# Designing a minibinder for a putative pterin-4-alpha-carbinolamine dehydratase

Target, putative pterin-4-alpha-carbinolamine dehydratase: MAVPELTDAERGALLAAHPQWSLAREGRAIERKFAFADFSEAWGFMNRVALLAEAHDHHPEWFNVYNRVEITLTTHDANPEQRGGLSARDAKMAAAIDALLG

Starting binder: RSFSEENDEFADDLKKQIDEMRENPEKYSEKELVKFKDEQEKKMEELLEKHGFSEKEKKLYLKSFKDQMINFVAYVLAAQ

Co-folded model of the target and the binder:
């Protein structure tokens, strides 16, 4: 099934609600950088995000070097011809990830 | 310079290179990707050694790093 891409107004609302996330890929993705005390803490965080991804059936792209983690969220089916776009699924996942830190 | 400062610099540079390869997968041969992977793994190992990580600590983290690099190379090849 097609997934609706966020309108400009909805994208603005997403960024306002989740100010630690920033636009990437010309507005087709959002990303956030994380830094932890060491690899153990970063790895634990990544495993918790993996469980959220399974629960949401929505999996992030991520990057890890030792204590650094970067997460990129995009929804392929919201804009498949450009390798994804932002959808409500990205907003929901961003909120869930932020709550792990809170 | 501290490990954290050098690791941040390494991570930022690696991320830029990875992003470019993800956006332009057809631009890179398998040989070039494997060379890139080997170079980044060597840089990470040297960084850990420079900052006094024990052999046990280096082995533990480098396994994860190498697995991530292998997965990245596989991703780019599949995208071609």
């Amino acid at each position: 099934m097609a997934v609706p891409e966020l309108t400009d107004a909805e994208r603005g609302a997403l960024l306002a609600a989740h100010p630690q996330w920033s636009l990437a890929r010309e507005g087709r993705a959002i990303e956030r950088k994380f830094a932890f005390a060491d690899f153990s803490e970063a790895w634990g965080f990544m495993n918790r995000v993996a469980l959220l991804a399974e629960a949401h059936d929505h999996h992030p792209e991520w990057f890890n070097v030792y204590n650094r983690v970067e997460i990129t969220l995009t929804t392929h089916d919201a804009n498949p011809e450009q390798r994804g776009g932002l959808s409500a699924r990205d907003a929901k996942m961003a909120a869930a990830i932020d709550a792990l830190l809170g | 310079r501290s490990f954290s400062e050098e690791n941040d610099e390494f991570a930022d540079d690696l991320k830029k290179q990875i992003d470019e390869m993800r956006e332009n997968p057809e631009k890179y041969s398998e040989k070039e990707l494997v060379k890139f992977k080997d170079e980044q793994e060597k840089k990470m190992e040297e960084l850990l050694e420079k900052h006094g990580f024990s052999e046990k600590e280096k082995k533990l983290y480098l396994k994860s790093f190498k697995d991530q690099m292998i997965n990245f190379v596989a991703y780019v090849l599949a995208a071609q």

Every structure and outcome here comes from computer prediction, and none has been measured in an experiment.

## The binder's first helix

Problem: What does D8->Y do in helix 1?

Solution: The variant is predicted to bind worse. Binder D8 forms a salt bridge with target R68, which neutral tyrosine cannot replace. That loss may matter, but the variant's placement is too uncertain to tell.

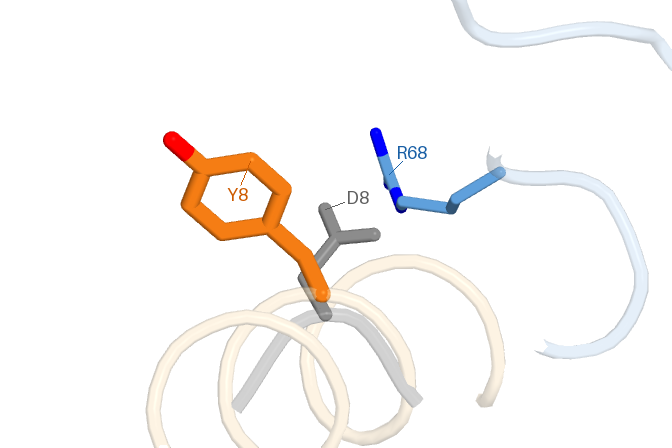
D8->Y beside target R68, with the old side chain in gray, the new one in orange and target residues in blue. Each close-up shows one of several predicted models, with close polar atoms joined by dashes; the discussion ignores those that don't recur across predictions.

Problem: How does K15->R fare in the same helix?

Solution: Computed binding stays about level. Binder K15 packs against target F63 and E70 and pairs with E70's negative charge. Arginine keeps the F63 contact and forms salt bridges to both E70 and E31, yet the extra pairing brings no clear benefit.

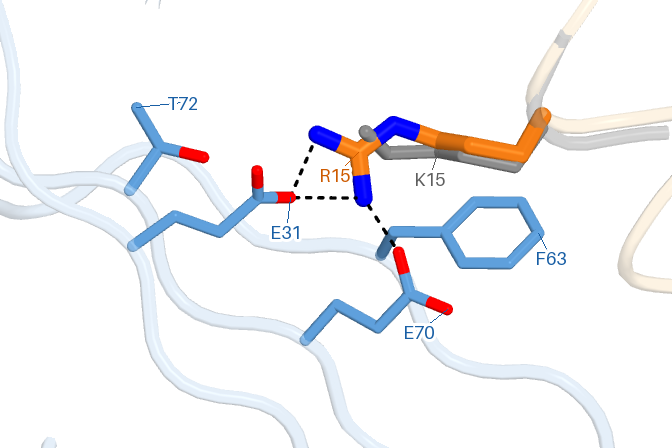
K15->R with target E31, F63, E70 and T72.

Problem: What follows from E23->Y, near the end of helix 1?

Solution: Predicted affinity hardly moves. Binder E23 only grazes target R83, whereas tyrosine lies against target R25 and hydrogen-bonds to it. These new contacts may be too peripheral to matter.

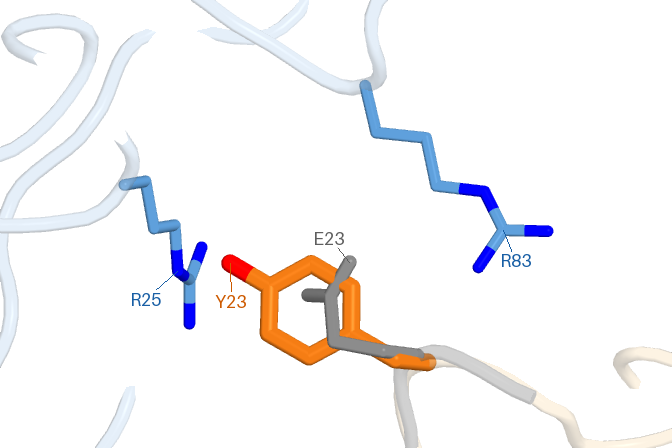
E23->Y with target R25 and R83.

Problem: And R22->Y, one position earlier?

Solution: This variant is predicted to bind about as well as the baseline. Binder R22 has a backbone hydrogen bond with target R83, while tyrosine just brushes that residue. The bond seems dispensable here.

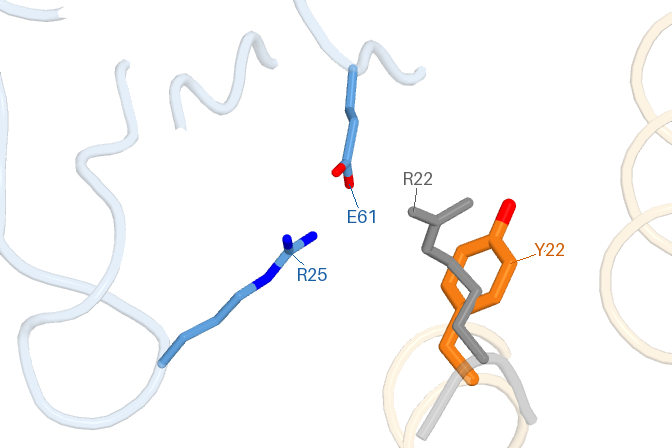
R22->Y with target R25 and E61.

Problem: What happens with K15->F, in the middle of helix 1?

Solution: Predicted affinity rises sharply, and this variant becomes the baseline. Lysine's salt bridge to target E70 is gone, but phenylalanine packs against target K33, F63, V65, R68, V69 and E70. The ring probably covers this strand surface better than a slender chain does, since even charged target residues offer nonpolar stems to rest on. The gain comes despite lost hydrogen bonds from binder Y61 and Q68.

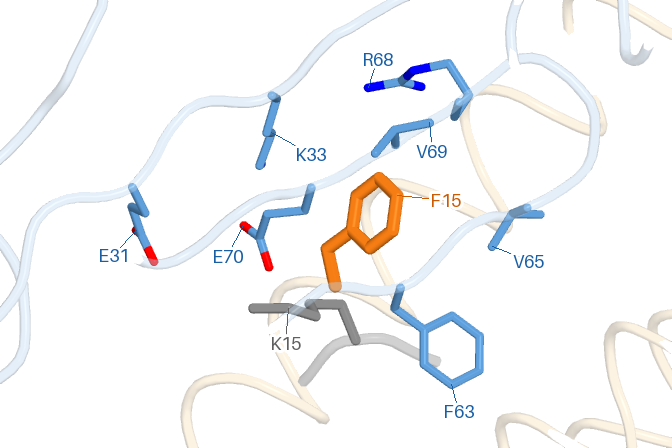
K15->F with target E31, K33, F63, V65, R68, V69 and E70.

## Around target Y66 and F63

Problem: What is the effect of F53->W, in a binder loop?

Solution: Computed binding goes down steeply. Both rings pack against target Y66, and binder Y61 even regains a hydrogen bond to that residue's backbone. The contacts do not explain the drop, though tryptophan may be too bulky for the site.

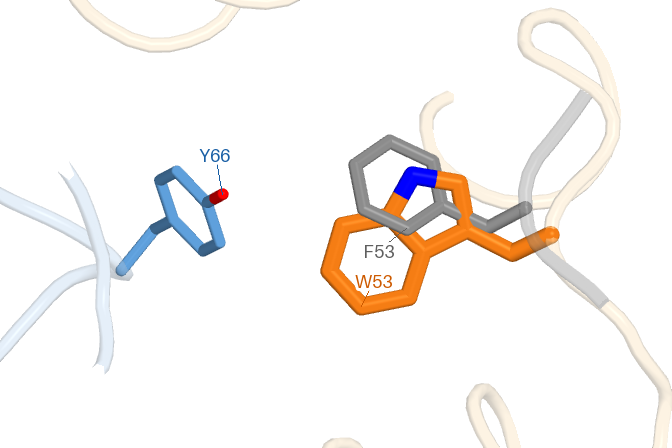
F53->W with target Y66.

Problem: Does M69->V, in helix 3, make a difference?

Solution: Little changes in predicted binding. Binder M69 rests on target F63, which the shorter valine scarcely reaches. With hydrogen bonds both gained and lost elsewhere, this particular contact appears nonessential.

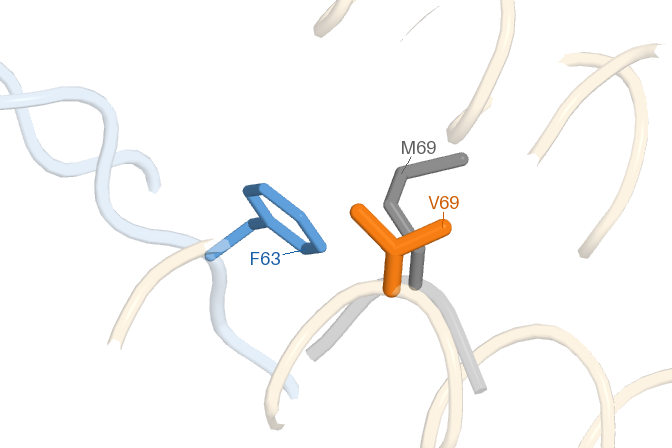
M69->V with target F63.

Problem: How does the design respond to I18->P in helix 1?

Solution: The edit is predicted to weaken binding greatly. Binder I18 packs against target F63, and the proline variant has no reliable modelled position on the target. Proline lacks the backbone NH needed for helical hydrogen bonding, so it may distort the helix as well as remove isoleucine's packing.

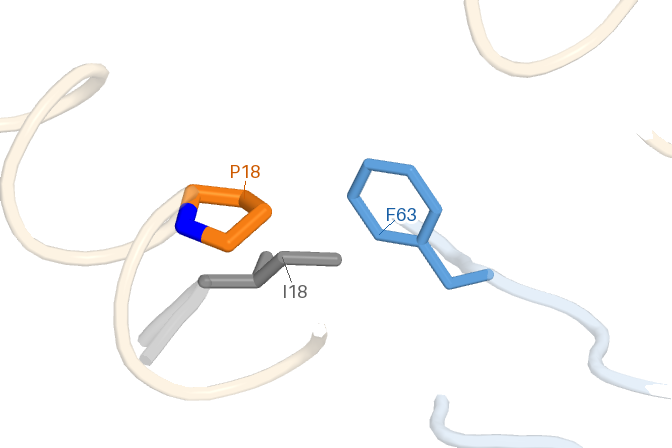
I18->P with target F63.

Problem: What about F3->M, at the start of that helix?

Solution: Predicted affinity falls a long way. Binder F3 sits against target Y66, but methionine finds no lasting contact. Binder N7 picks up packing on Y66, while binder L14 loses touch with target F63. A flexible hydrophobic chain seems a poor substitute for a ring that may steady this end of the helix.

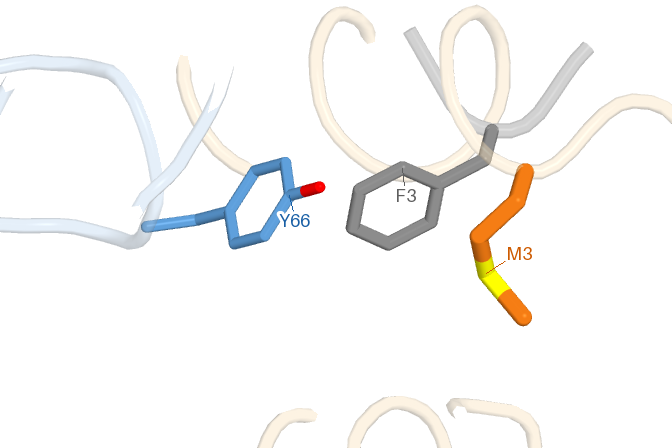
F3->M with target Y66.

## The target's strand face and nearby loops

Problem: Where does Q68->L, in the binder's third helix, lead?

Solution: The variant is predicted to bind much worse. Binder Q68 packs against target F63 and N64 and hydrogen-bonds to the N64 backbone. Leucine preserves the packing but cannot make that bond, which suggests that the polar group matters.

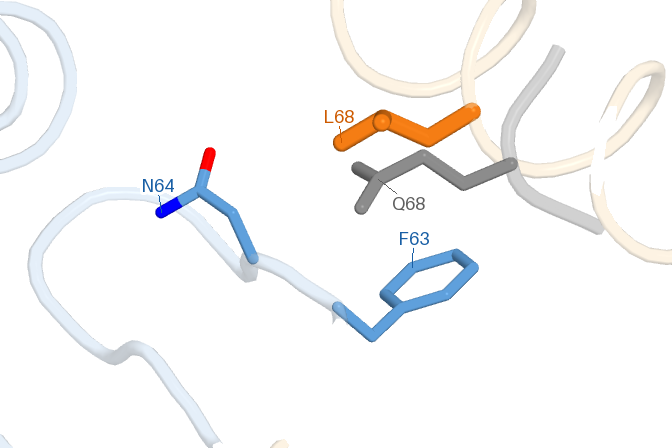
Q68->L with target F63 and N64.

Problem: What comes of reversing a helix 1 charge with R22->E?

Solution: Computed binding drops substantially. In the present baseline, binder R22 packs and forms a salt bridge with target E61, and hydrogen-bonds to the backbone of target W62. Glutamate gives these up and puts a negative charge beside E61, though it gains a salt bridge to target R25 and a backbone hydrogen bond with R83. Tyrosine was tolerated in the starting design, so repulsion may contribute, or arginine may matter more in this baseline.

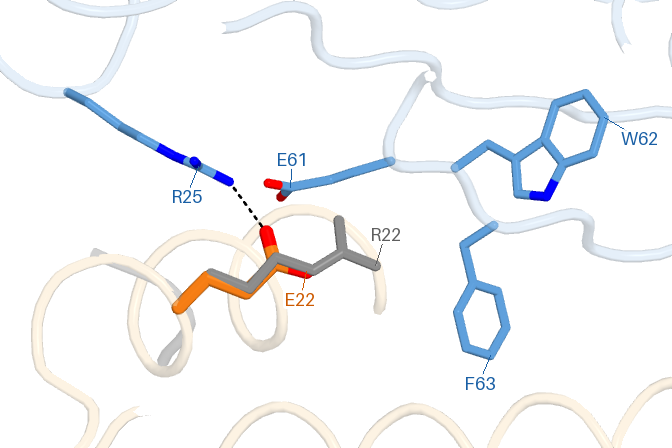
R22->E with target R25, E61, W62 and F63.

Problem: What about the opposite reversal, E26->R, in the loop after helix 1?

Solution: Predicted affinity is essentially unchanged. Binder E26 forms a salt bridge with target R83, while arginine makes no persistent contact. A pairing between two loops, probably exposed to water, may be worth little.

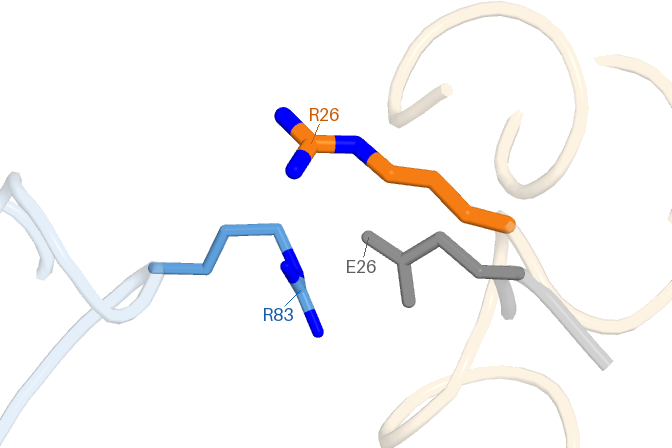
E26->R with target R83.

Problem: How does F15->E play out in helix 1?

Solution: It is predicted to diminish binding severely. The ring's broad packing gives way to salt bridges with target K33 and R68, and a like charge near target E70. Binder R22 also loses its bonds to target E61 and W62. Lysine, arginine and glutamate all form salt bridges from position 15, yet phenylalanine comes out ahead, so nonpolar coverage seems to count for more than charge.

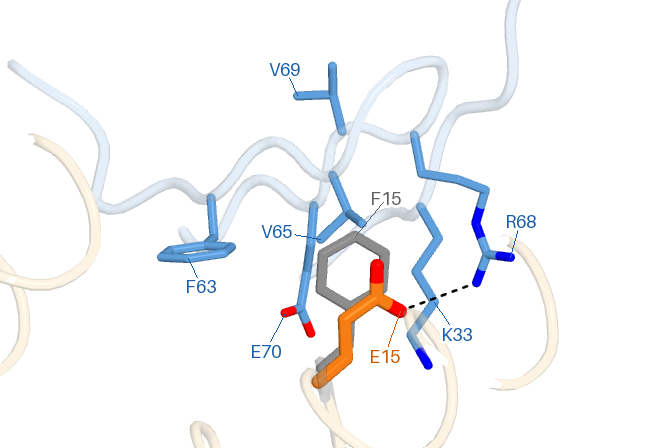
F15->E with target K33, F63, V65, R68, V69 and E70.

## The binder's third helix

Problem: What does Q68->A do in this helix?

Solution: Computed binding goes down markedly, and the variant cannot be placed on the target with confidence. Alanine's methyl group cannot reproduce glutamine's hydrogen bond to the backbone of target N64. As with leucine, the missing polar group is a plausible cause.

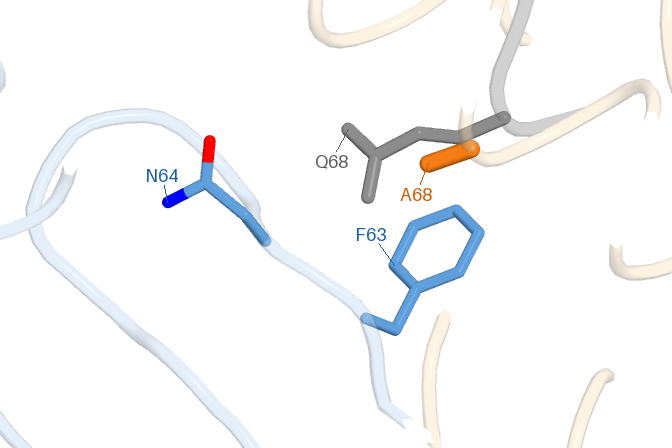
Q68->A with target F63 and N64.

Problem: Does A79->V, near the binder's C-terminus, matter?

Solution: Predicted binding holds roughly steady. Alanine has no stable target contact, and valine only skims target R83. Binder Y61 gains contacts with target V65 and Y66, to no clear effect.

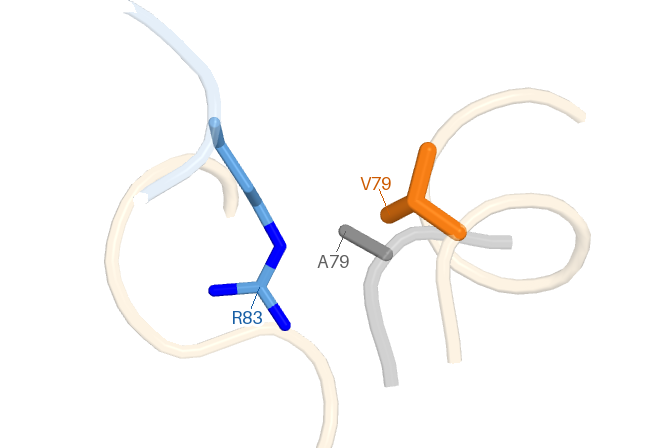
A79->V with target R83.

Problem: What is the result of Q68->S, midway along helix 3?

Solution: The edit is predicted to boost binding strongly, and it is carried forward. Serine gives up glutamine's packing on target N64 but keeps both the hydrogen bond to its backbone and the contact with target F63. Elsewhere, binder D19 and R22 gain salt bridges to target K33 and E70 respectively, while binder F15 loses some packing. A shorter side chain that still donates the hydrogen bond may let the helices settle more favorably. Leucine and alanine, both lacking a donor, fit this reading.

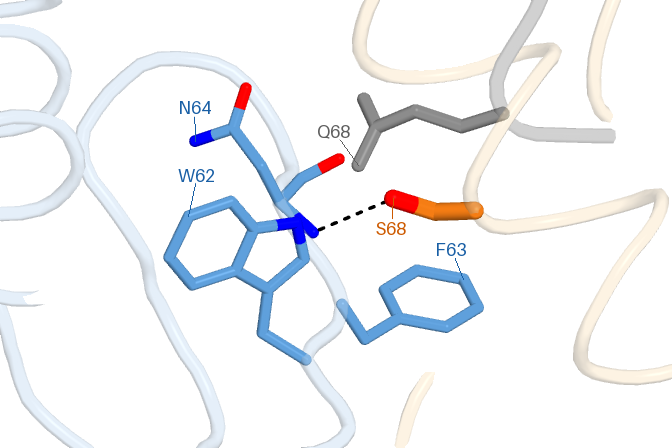
Q68->S with target W62, F63 and N64.

## The interface as a whole

The best design carries K15->F + Q68->S. It has a confidently modelled interface and is predicted to bind far better than the starting binder.

Final binder: RSFSEENDEFADDLFKQIDEMRENPEKYSEKELVKFKDEQEKKMEELLEKHGFSEKEKKLYLKSFKDSMINFVAYVLAAQ

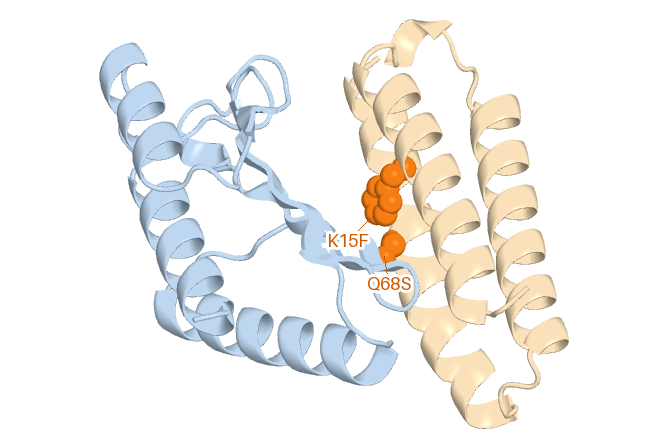
The final complex, with the target in pale blue, the binder in pale orange and the side chains that differ from the start as orange spheres.

The predictions favor a hydrophobic surface over target F63 and V65, with phenylalanine at binder position 15 and neighbors such as I18 around it. Against target Y66, they favor phenylalanine at binder positions 3 and 53. At binder position 68, they favor a small hydrogen-bond donor, serine, facing the backbone of target N64. Binder D8, paired with target R68, and binder R22, near the target's glutamates, also look worth keeping.

The substitutions to avoid, by the same predictions, are methionine at binder position 3, tyrosine at 8, glutamate at 15 or 22, proline at 18, tryptophan at 53, and leucine or alanine at 68. Binder positions 23, 26, 69 and 79 tolerate the edits tried, and adding a contact at the rim does little for predicted affinity.